Mutating a minibinder against ribosomal protein bL25

The target was the large ribosomal subunit protein bL25 from Thermotoga.

Target sequence: MVSLEVRLRTPKGKREAKRLRRRGEVPAVVYGPATDPIPVKIKRSLLEKVFHTITETTPIRLVIKDDEERTVSEKTVFLKMIQRDKVSEAIVHVDFYEPVKGHRMRINVPLKVVGKPVGVEKGGFLEVYHEEIPVETDPDRVPQEIEVDVSSLDLGDVIHARDLKLPEGVKCLLEDEEAVVSILVPKEVSIEEEEVEEEVAEPEVIKRKEEEEEE

Starting binder sequence: HIHYYRVIPVGGPDDEELIRIARRLNEAQQERAEIIYRVRRAREEEGIPISEEDRRRIRELRREIFRLYEEGMEYSADNPNRFFRAMREVRRQ

Modelled complex:
Amino acid sequence: MVSLEVRLRTPKGKREAKRLRRRGEVPAVVYGPATDPIPVKIKRSLLEKVFHTITETTPIRLVIKDDEERTVSEKTVFLKMIQRDKVSEAIVHVDFYEPVKGHRMRINVPLKVVGKPVGVEKGGFLEVYHEEIPVETDPDRVPQEIEVDVSSLDLGDVIHARDLKLPEGVKCLLEDEEAVVSILVPKEVSIEEEEVEEEVAEPEVIKRKEEEEEE
Amino acid sequence: HIHYYRVIPVGGPDDEELIRIARRLNEAQQERAEIIYRVRRAREEEGIPISEEDRRRIRELRREIFRLYEEGMEYSADNPNRFFRAMREVRRQ
Repeated sequence: MVSLEVRLRTPKGKREAKRLRRRGEVPAVVYGPATDPIPVKIKRSLLEKVFHTITETTPIRLVIKDDEERTVSEKTVFLKMIQRDKVSEAIVHVDFYEPVKGHRMRINVPLKVVGKPVGVEKGGFLEVYHEEIPVETDPDRVPQEIEVDVSSLDLGDVIHARDLKLPEGVKCLLEDEEAVVSILVPKEVSIEEEEVEEEVAEPEVIKRKEEEEEE
Repeated sequence: HIHYYRVIPVGGPDDEELIRIARRLNEAQQERAEIIYRVRRAREEEGIPISEEDRRRIRELRREIFRLYEEGMEYSADNPNRFFRAMREVRRQ
């Protein structure tokens, strides 16, 4: 489990938050259904290192320490929200969420495309509209990823949110008709490519195979 | 001003091998499309049938496109979205 060390802080307004950031620290908060907000701070270097290795579905062991370096508590959390300065892109604030078993939560789950679509060999382009799927589920049912099999997709085919196969207890928050993956059809070759494709296809010897198998 | 982001996996620097696979895939798709366009125009405008050389090249490129797709998917098995992002980037160039 990924670990992250943080320190308790006393929030004192915008000037204190700016001072923290200038010293290479990022203000953050830990909250949840059973957790009143706990203001903390994190070394920016440590946060940046961890941020590159996790997704929203990655549980984090948060080690909370006081001013005397004593461990006050350890919590299992998810990295819920990151705020960045639009100009500098520096992380300004982080939200950690401590889940409660039996209390449903909303979370974005990575989409994993599997399979080789038929339409790509015909010159189509696989387009992924949602690299993550927003879901609502119990914390202990959070999937690490949602697989979508594109093997049968031909030119112009679309997988919609309703077509996703979700684990039991996981509800997709996208509208049913929301497109998730498609095979885009190049305008200049879409219909006419299919015609040429038929003319250049190699003959199959399926009849010979079928006779052998029937024996 | 503050801009809110969801936590999304951020891979390391661009993977040179994955970009190479994506580029070769795009090039194979472009060559195949160009040949198909050319042979179709020749048939429609002049009645010229598809040559055996062009037939073989179209089939060869189809097989190469599948192979490159498989290679990219295997290379990015941990997160295939890296491959799809690489393909989008190459198409923009």

All complexes described here were modeled, and all binding outcomes are predictions rather than measurements.

The first round made the mutation R32Y in the binder's first helix, where Arg32 had formed salt bridges with target Glu193 and Glu197 and a hydrogen bond to the backbone of Glu121. Predicted binding was improved, and the mutant became the current lead. Tyr32 lay against target Lys122, Gly123 and Val189. A broad ring probably suited this patch of backbone and aliphatic carbon better than a flexible, charged side chain did.

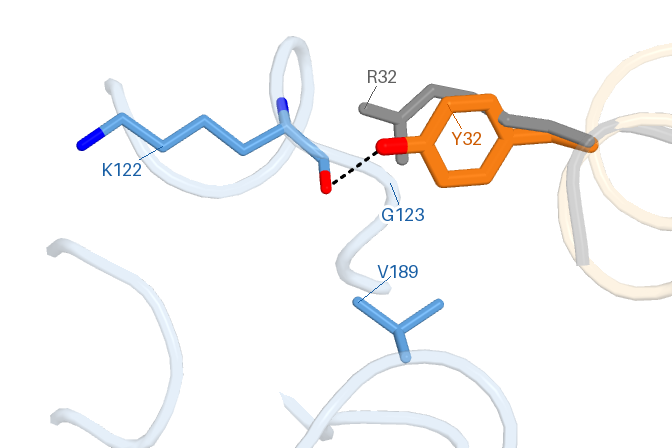
R32Y with target Lys122, Gly123 and Val189, the old binder overlaid on the new pose; the old side chain is gray, the new one orange and the target's residues blue. Here and below, any dashes link polar atoms that lie close in one sampled model; only those that persist from model to model count as bonds in the text.

Round 2 tried V7L in a binder loop, where Val7 rested on target Leu79 and Ile82. Predicted binding was essentially unchanged, and the mutation was not kept. Leucine additionally reached target Phe51, Ile54 and Thr55, and its backbone hydrogen-bonded to Arg84. The contacts do not explain why this fuller fit brought no gain.

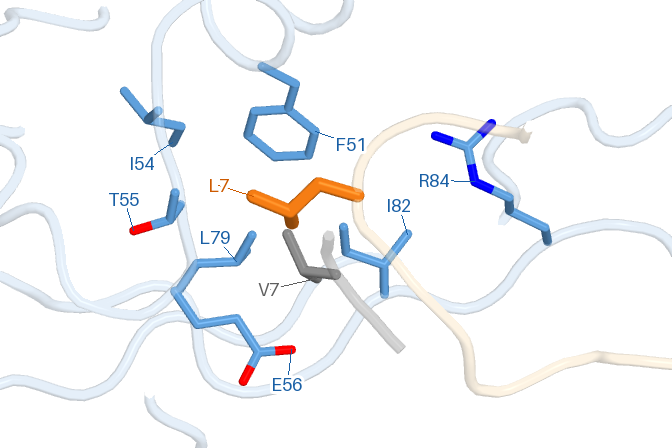
V7L among target Phe51, Ile54, Thr55, Leu79, Ile82 and Arg84.

Round 3 combined H3Q, V7M, Y32H and R62I. His3 had contacted target Arg84 and Lys86, and Arg62 had leaned on Glu121; Val7 and Tyr32 sat as described above. The set was predicted to be severely damaging and was discarded. No reliable binding arrangement emerged. Losing the favorable tyrosine may have contributed, but the four effects could not be separated.

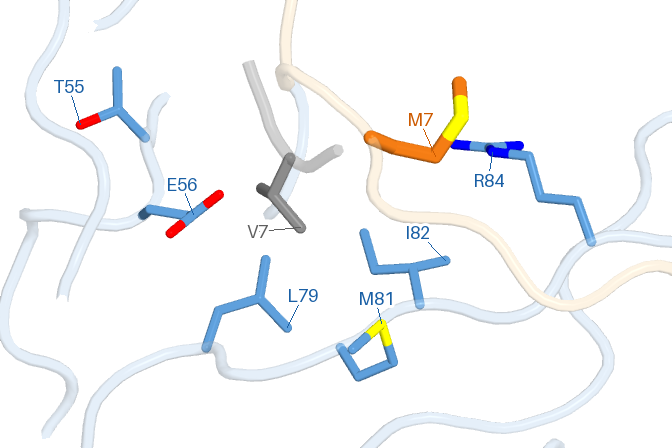
V7M, with target Thr55, Leu79, Met81 and Ile82 nearby.

In round 4, I50R replaced a binder loop residue that only grazed target Val196 and Glu199. The mutation was predicted to be tolerated, without benefit, and the current lead stood. Arg50 met target Glu215 as the binder shifted, but formed no salt bridge, suggesting that this peripheral contact mattered little.

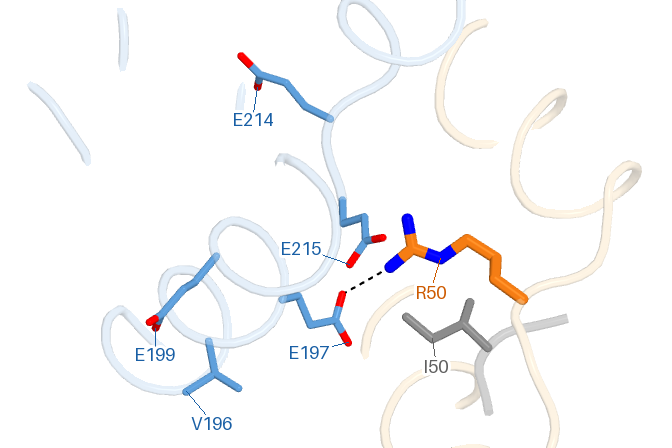
I50R, shown with target Val196, Glu199 and Glu215.

Round 5 introduced Y5R, E44R, F66E and M87Q. Tyr5 had touched target Arg84 and shared a backbone hydrogen bond with Ile82, while Phe66 lay against Lys116 and Glu121. Glu44 and Met87 had no lasting target contacts. Together the mutations were predicted to stabilize the complex greatly, and all entered the current lead. Salt bridges joined Arg5 to target Glu56, Arg44 to Glu192, and Glu66 to Lys116, while Gln87 brushed Phe125. Better charge matching plausibly outweighed the closeness of Glu66 to the like-charged target Glu121, though no single mutation could be credited.

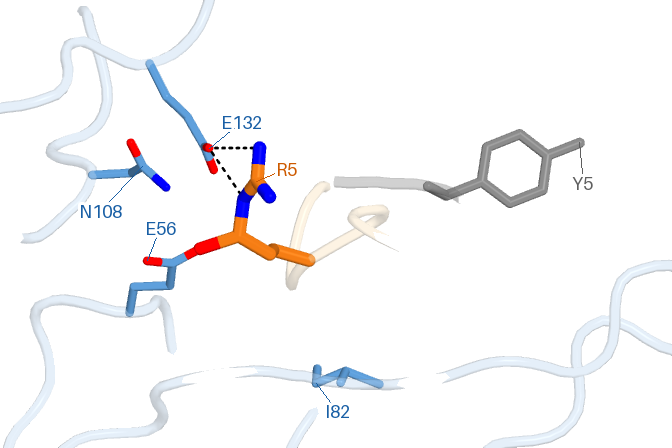
Y5R near target Glu56 and Ile82, with the old binder overlaid on the new pose.

Round 6 brought V7L together with V10P, Q29A and A33L. In the current lead, Val7 only skimmed target Glu132 and Val10 had no steady partner. Gln29 hydrogen-bonded to the backbone of target Gly124, and Ala33 touched Val189. The combination was predicted to be advantageous and was carried forward. The binder repositioned, with Leu7 settling among target Phe51, Ile54, Thr55, Leu79 and Ile82. Ala29 lay on target Gly123, Leu33 spanned Gly123, Pro186 and Val189, and Pro10 made no stable contact. Wider nonpolar packing was a likely cause, although V7L alone had been neutral in an earlier lead.

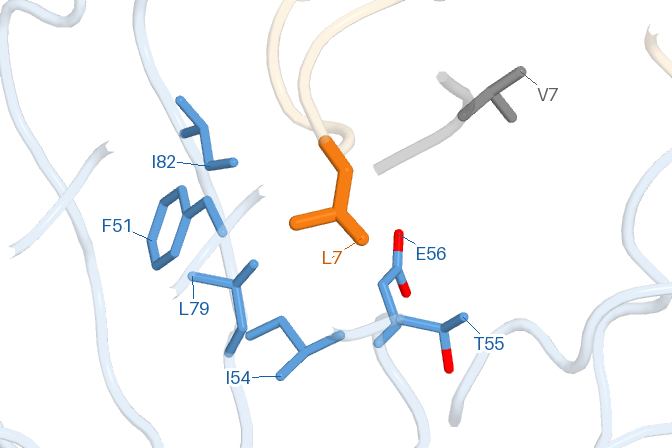
V7L beside target Phe51, Ile54, Leu79 and Ile82, with the old binder overlaid on the new pose.

The mutations of round 7 were R6V, L7T, Q30K and R91W. Arg6 and Arg91 had formed salt bridges with target Glu132 and Glu127 respectively, Leu7 occupied its hydrophobic patch, and Gln30 had no regular partner. Predicted binding was sharply reduced, so none was retained. In a shifted pose, Val6 scarcely reached target Glu56, and Thr7 had left the patch for Glu132. Lys30 paired with target Glu188, and Trp91 covered Phe125, Leu184, Val185 and Pro186. These gains apparently could not offset the lost packing and charge pairs.

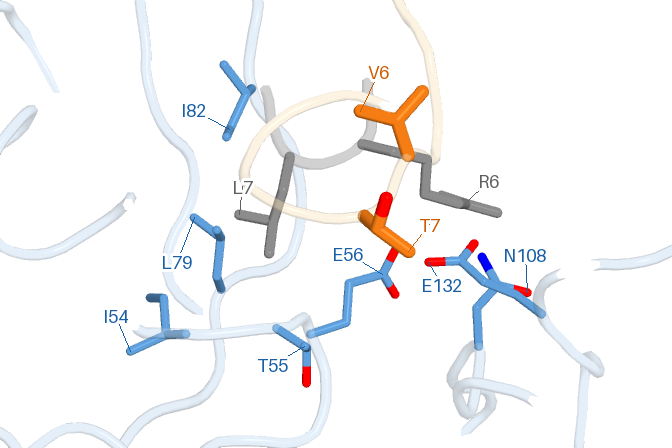
L7T and R6V, with target Glu56, Leu79, Ile82 and Glu132.

Round 8 tested Y37E in the first helix, where Tyr37 rested on target Val189. Predicted binding stayed about level, and tyrosine was kept. Glu37 made only glancing contact with target Glu188, Val189 and Ser190. The ring was probably dispensable, although new binder loop contacts with target His52 and Arg84 may have compensated.

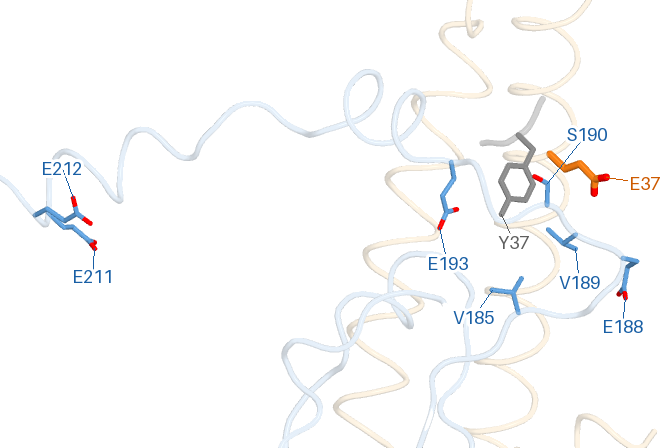
Y37E alongside target Glu188, Val189 and Ser190.

Round 9 combined L7I, N26R, Y69E and F84Y. Leu7 sat in its patch, and Asn26 had no persistent contact. Tyr69 had hydrogen-bonded to the backbone of target Gly115 while covering Lys116, Pro117 and Val120, and Phe84 nestled against Val113, Leu126 and Val128. The set was predicted to destabilize the complex severely and was dropped. The model gave no dependable pose. A charge at position 69 or a hydroxyl at 84 could have disturbed these largely nonpolar sites, but neither was tested alone.

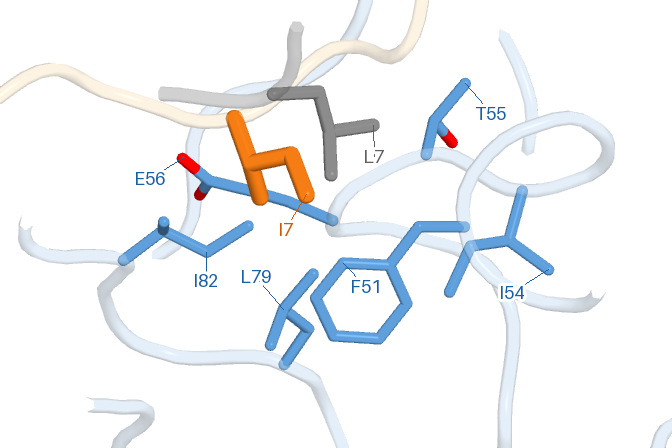
L7I, with target Phe51, Ile54, Leu79 and Ile82.

Round 10 made E34K, R41L, N81G and R88D. Glu34 and Arg41 lacked steady target contacts. In the third helix, Asn81 hydrogen-bonded to the backbone of target Leu111 and touched Glu131, while Arg88 engaged Glu127 and the backbone of Val128. Predicted binding fell steeply, and the current lead remained. With no trustworthy pose, the cause was uncertain. Glycine would remove the side-chain hydrogen bond and might loosen the helix, and aspartate could repel target Glu127.

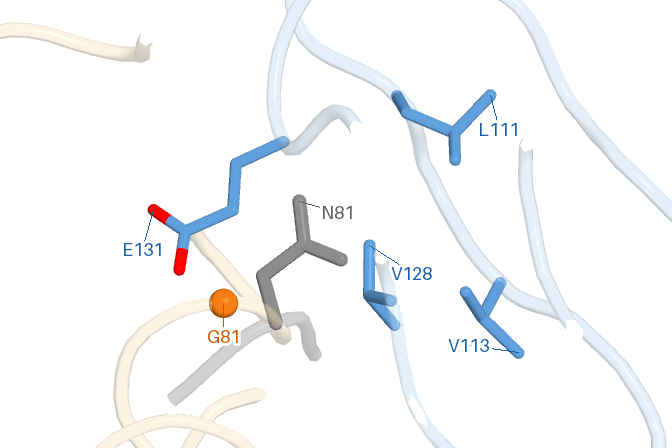
N81G, with target Leu111, Val113, Val128 and Glu131.

Y4D, Q30N, E66Q and N81R followed in round 11. Tyr4 had lightly touched target Ile82 and Gln83, Gln30 had no fixed partner, Glu66 paired with Lys116, and Asn81 bonded to Leu111. These mutations were predicted to be highly damaging and were set aside. Again no clear pose was found. Glutamine cannot form the salt bridge, and arginine may be too long to replace a short asparagine that reaches the target backbone.

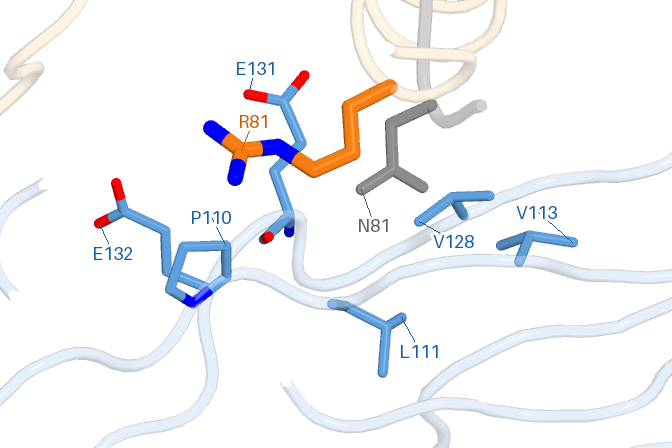
N81R, with target Pro110, Leu111, Val128 and Glu131.

Round 12 made R88A alone, removing the side chain that had engaged target Glu127 and Val128. The mutation was predicted to be tolerated, but with no gain it was not adopted. Ala88 had no sustained target contact. The arginine thus seemed expendable, and its loss alone was unlikely to explain round 10.

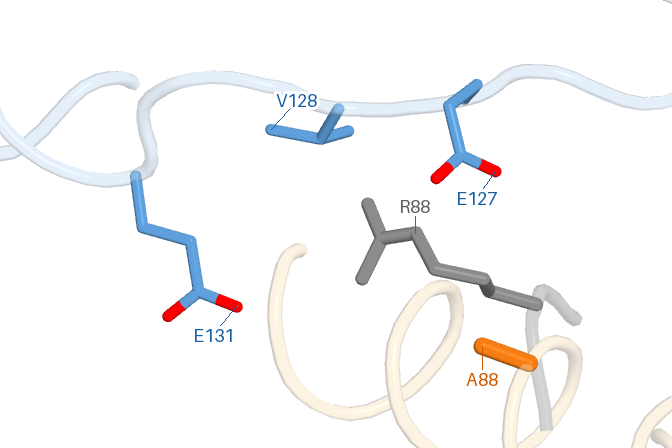
R88A, with target Glu127, Val128 and Glu131.

In round 13, L33Q replaced the leucine lying across target Gly123, Pro186 and Val189. Predicted binding was reduced, and leucine stayed. Gln33 still touched target Pro186 and hydrogen-bonded to the backbone of Gly123, but no longer packed against Val189. The polar bond probably did not repay the loss of nonpolar contact.

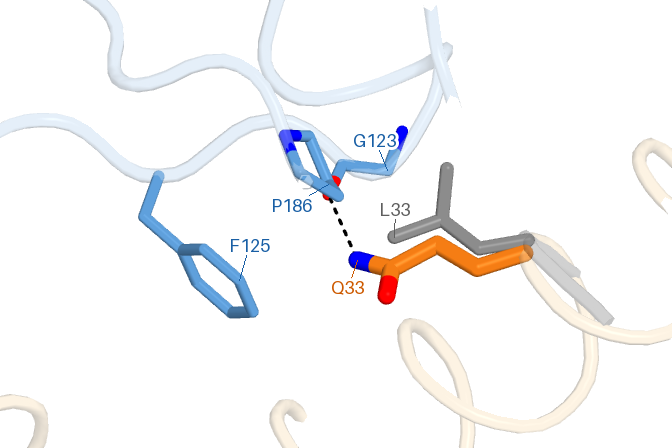
L33Q near target Gly123, Phe125 and Pro186, with the old binder overlaid on the new pose.

Round 14 introduced R6Y, I8R, E66D and M73Q. Arg6 had paired with target Glu132 and Glu66 with Lys116, Met73 lay on Val113, and Ile8 had no consistent contact. The group was predicted to destabilize the complex markedly and was not kept. Tyr6 turned to target Arg84 and Glu89, Arg8 touched His52, and Asp66 preserved the salt bridge. Gln73 exchanged packing for a hydrogen bond to the backbone of target Gly115, a bond that binder Tyr69 lost. Disruption here was a plausible cause, more so than losing the Arg6 salt bridge, which had also vanished in the neutral rounds 8 and 12.

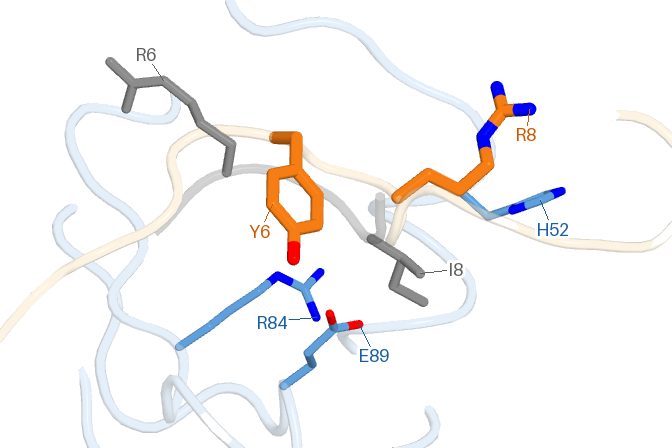
R6Y and I8R, with target His52, Arg84 and Glu89.

Round 15 combined Q30L, R41Q, F84N and R85K. Gln30 and Arg41 had no enduring target contacts, Phe84 sat on target Val113, Leu126 and Val128, and Arg85 paired with Glu131. Predicted binding was greatly reduced, leaving the current lead in place. No credible pose remained. Since lysine kept the charge at position 85, the small polar replacement for Phe84 was the likeliest cause, though it was not isolated.

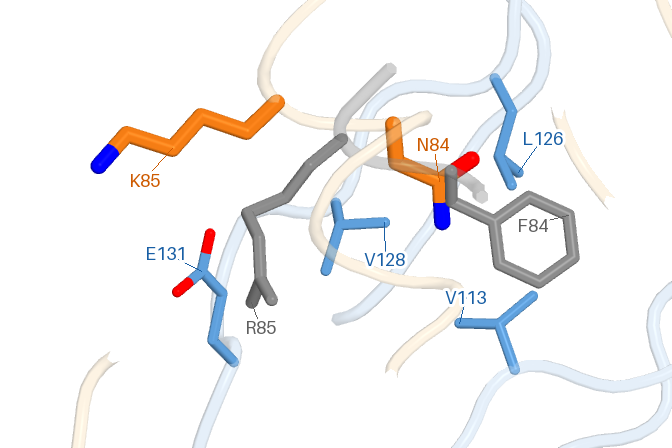
F84N and R85K, with target Val113, Leu126, Val128 and Glu131.

The best design overall was the lead from round 6, carrying Y5R, V7L, V10P, Q29A, R32Y, A33L, E44R, F66E and M87Q. Its interface was modeled with confidence, and its predicted binding was greatly improved over the start.

Final binder sequence: HIHYRRLIPPGGPDDEELIRIARRLNEAAQEYLEIIYRVRRARREEGIPISEEDRRRIRELRREIERLYEEGMEYSADNPNRFFRAQREVRRQ

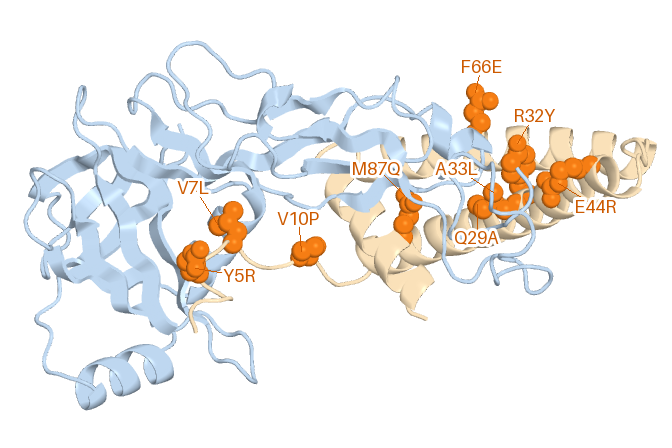
The whole final complex, with the target pale blue, the binder pale orange and side chains that differ from the start as orange spheres.

The predictions favored nonpolar packing supported by matched charges. Single mutations gave the clearest evidence, favoring tyrosine over arginine at binder position 32, against target Lys122, and leucine over glutamine at 33, across Gly123, Pro186 and Val189. Grouped mutations suggested keeping Phe84 on target Val113, Leu126 and Val128, Tyr69 beside Pro117, Met73 on Val113, Asn81 at the Leu111 backbone, and Glu66 opposite Lys116. Leu7 fitted the target patch around Leu79 and Ile82, though it gave no gain alone, and binder positions 37, 50 and 88 each tolerated a substitution. The predictions argued mainly against putting polar side chains on the nonpolar patches, even where a new hydrogen bond could form.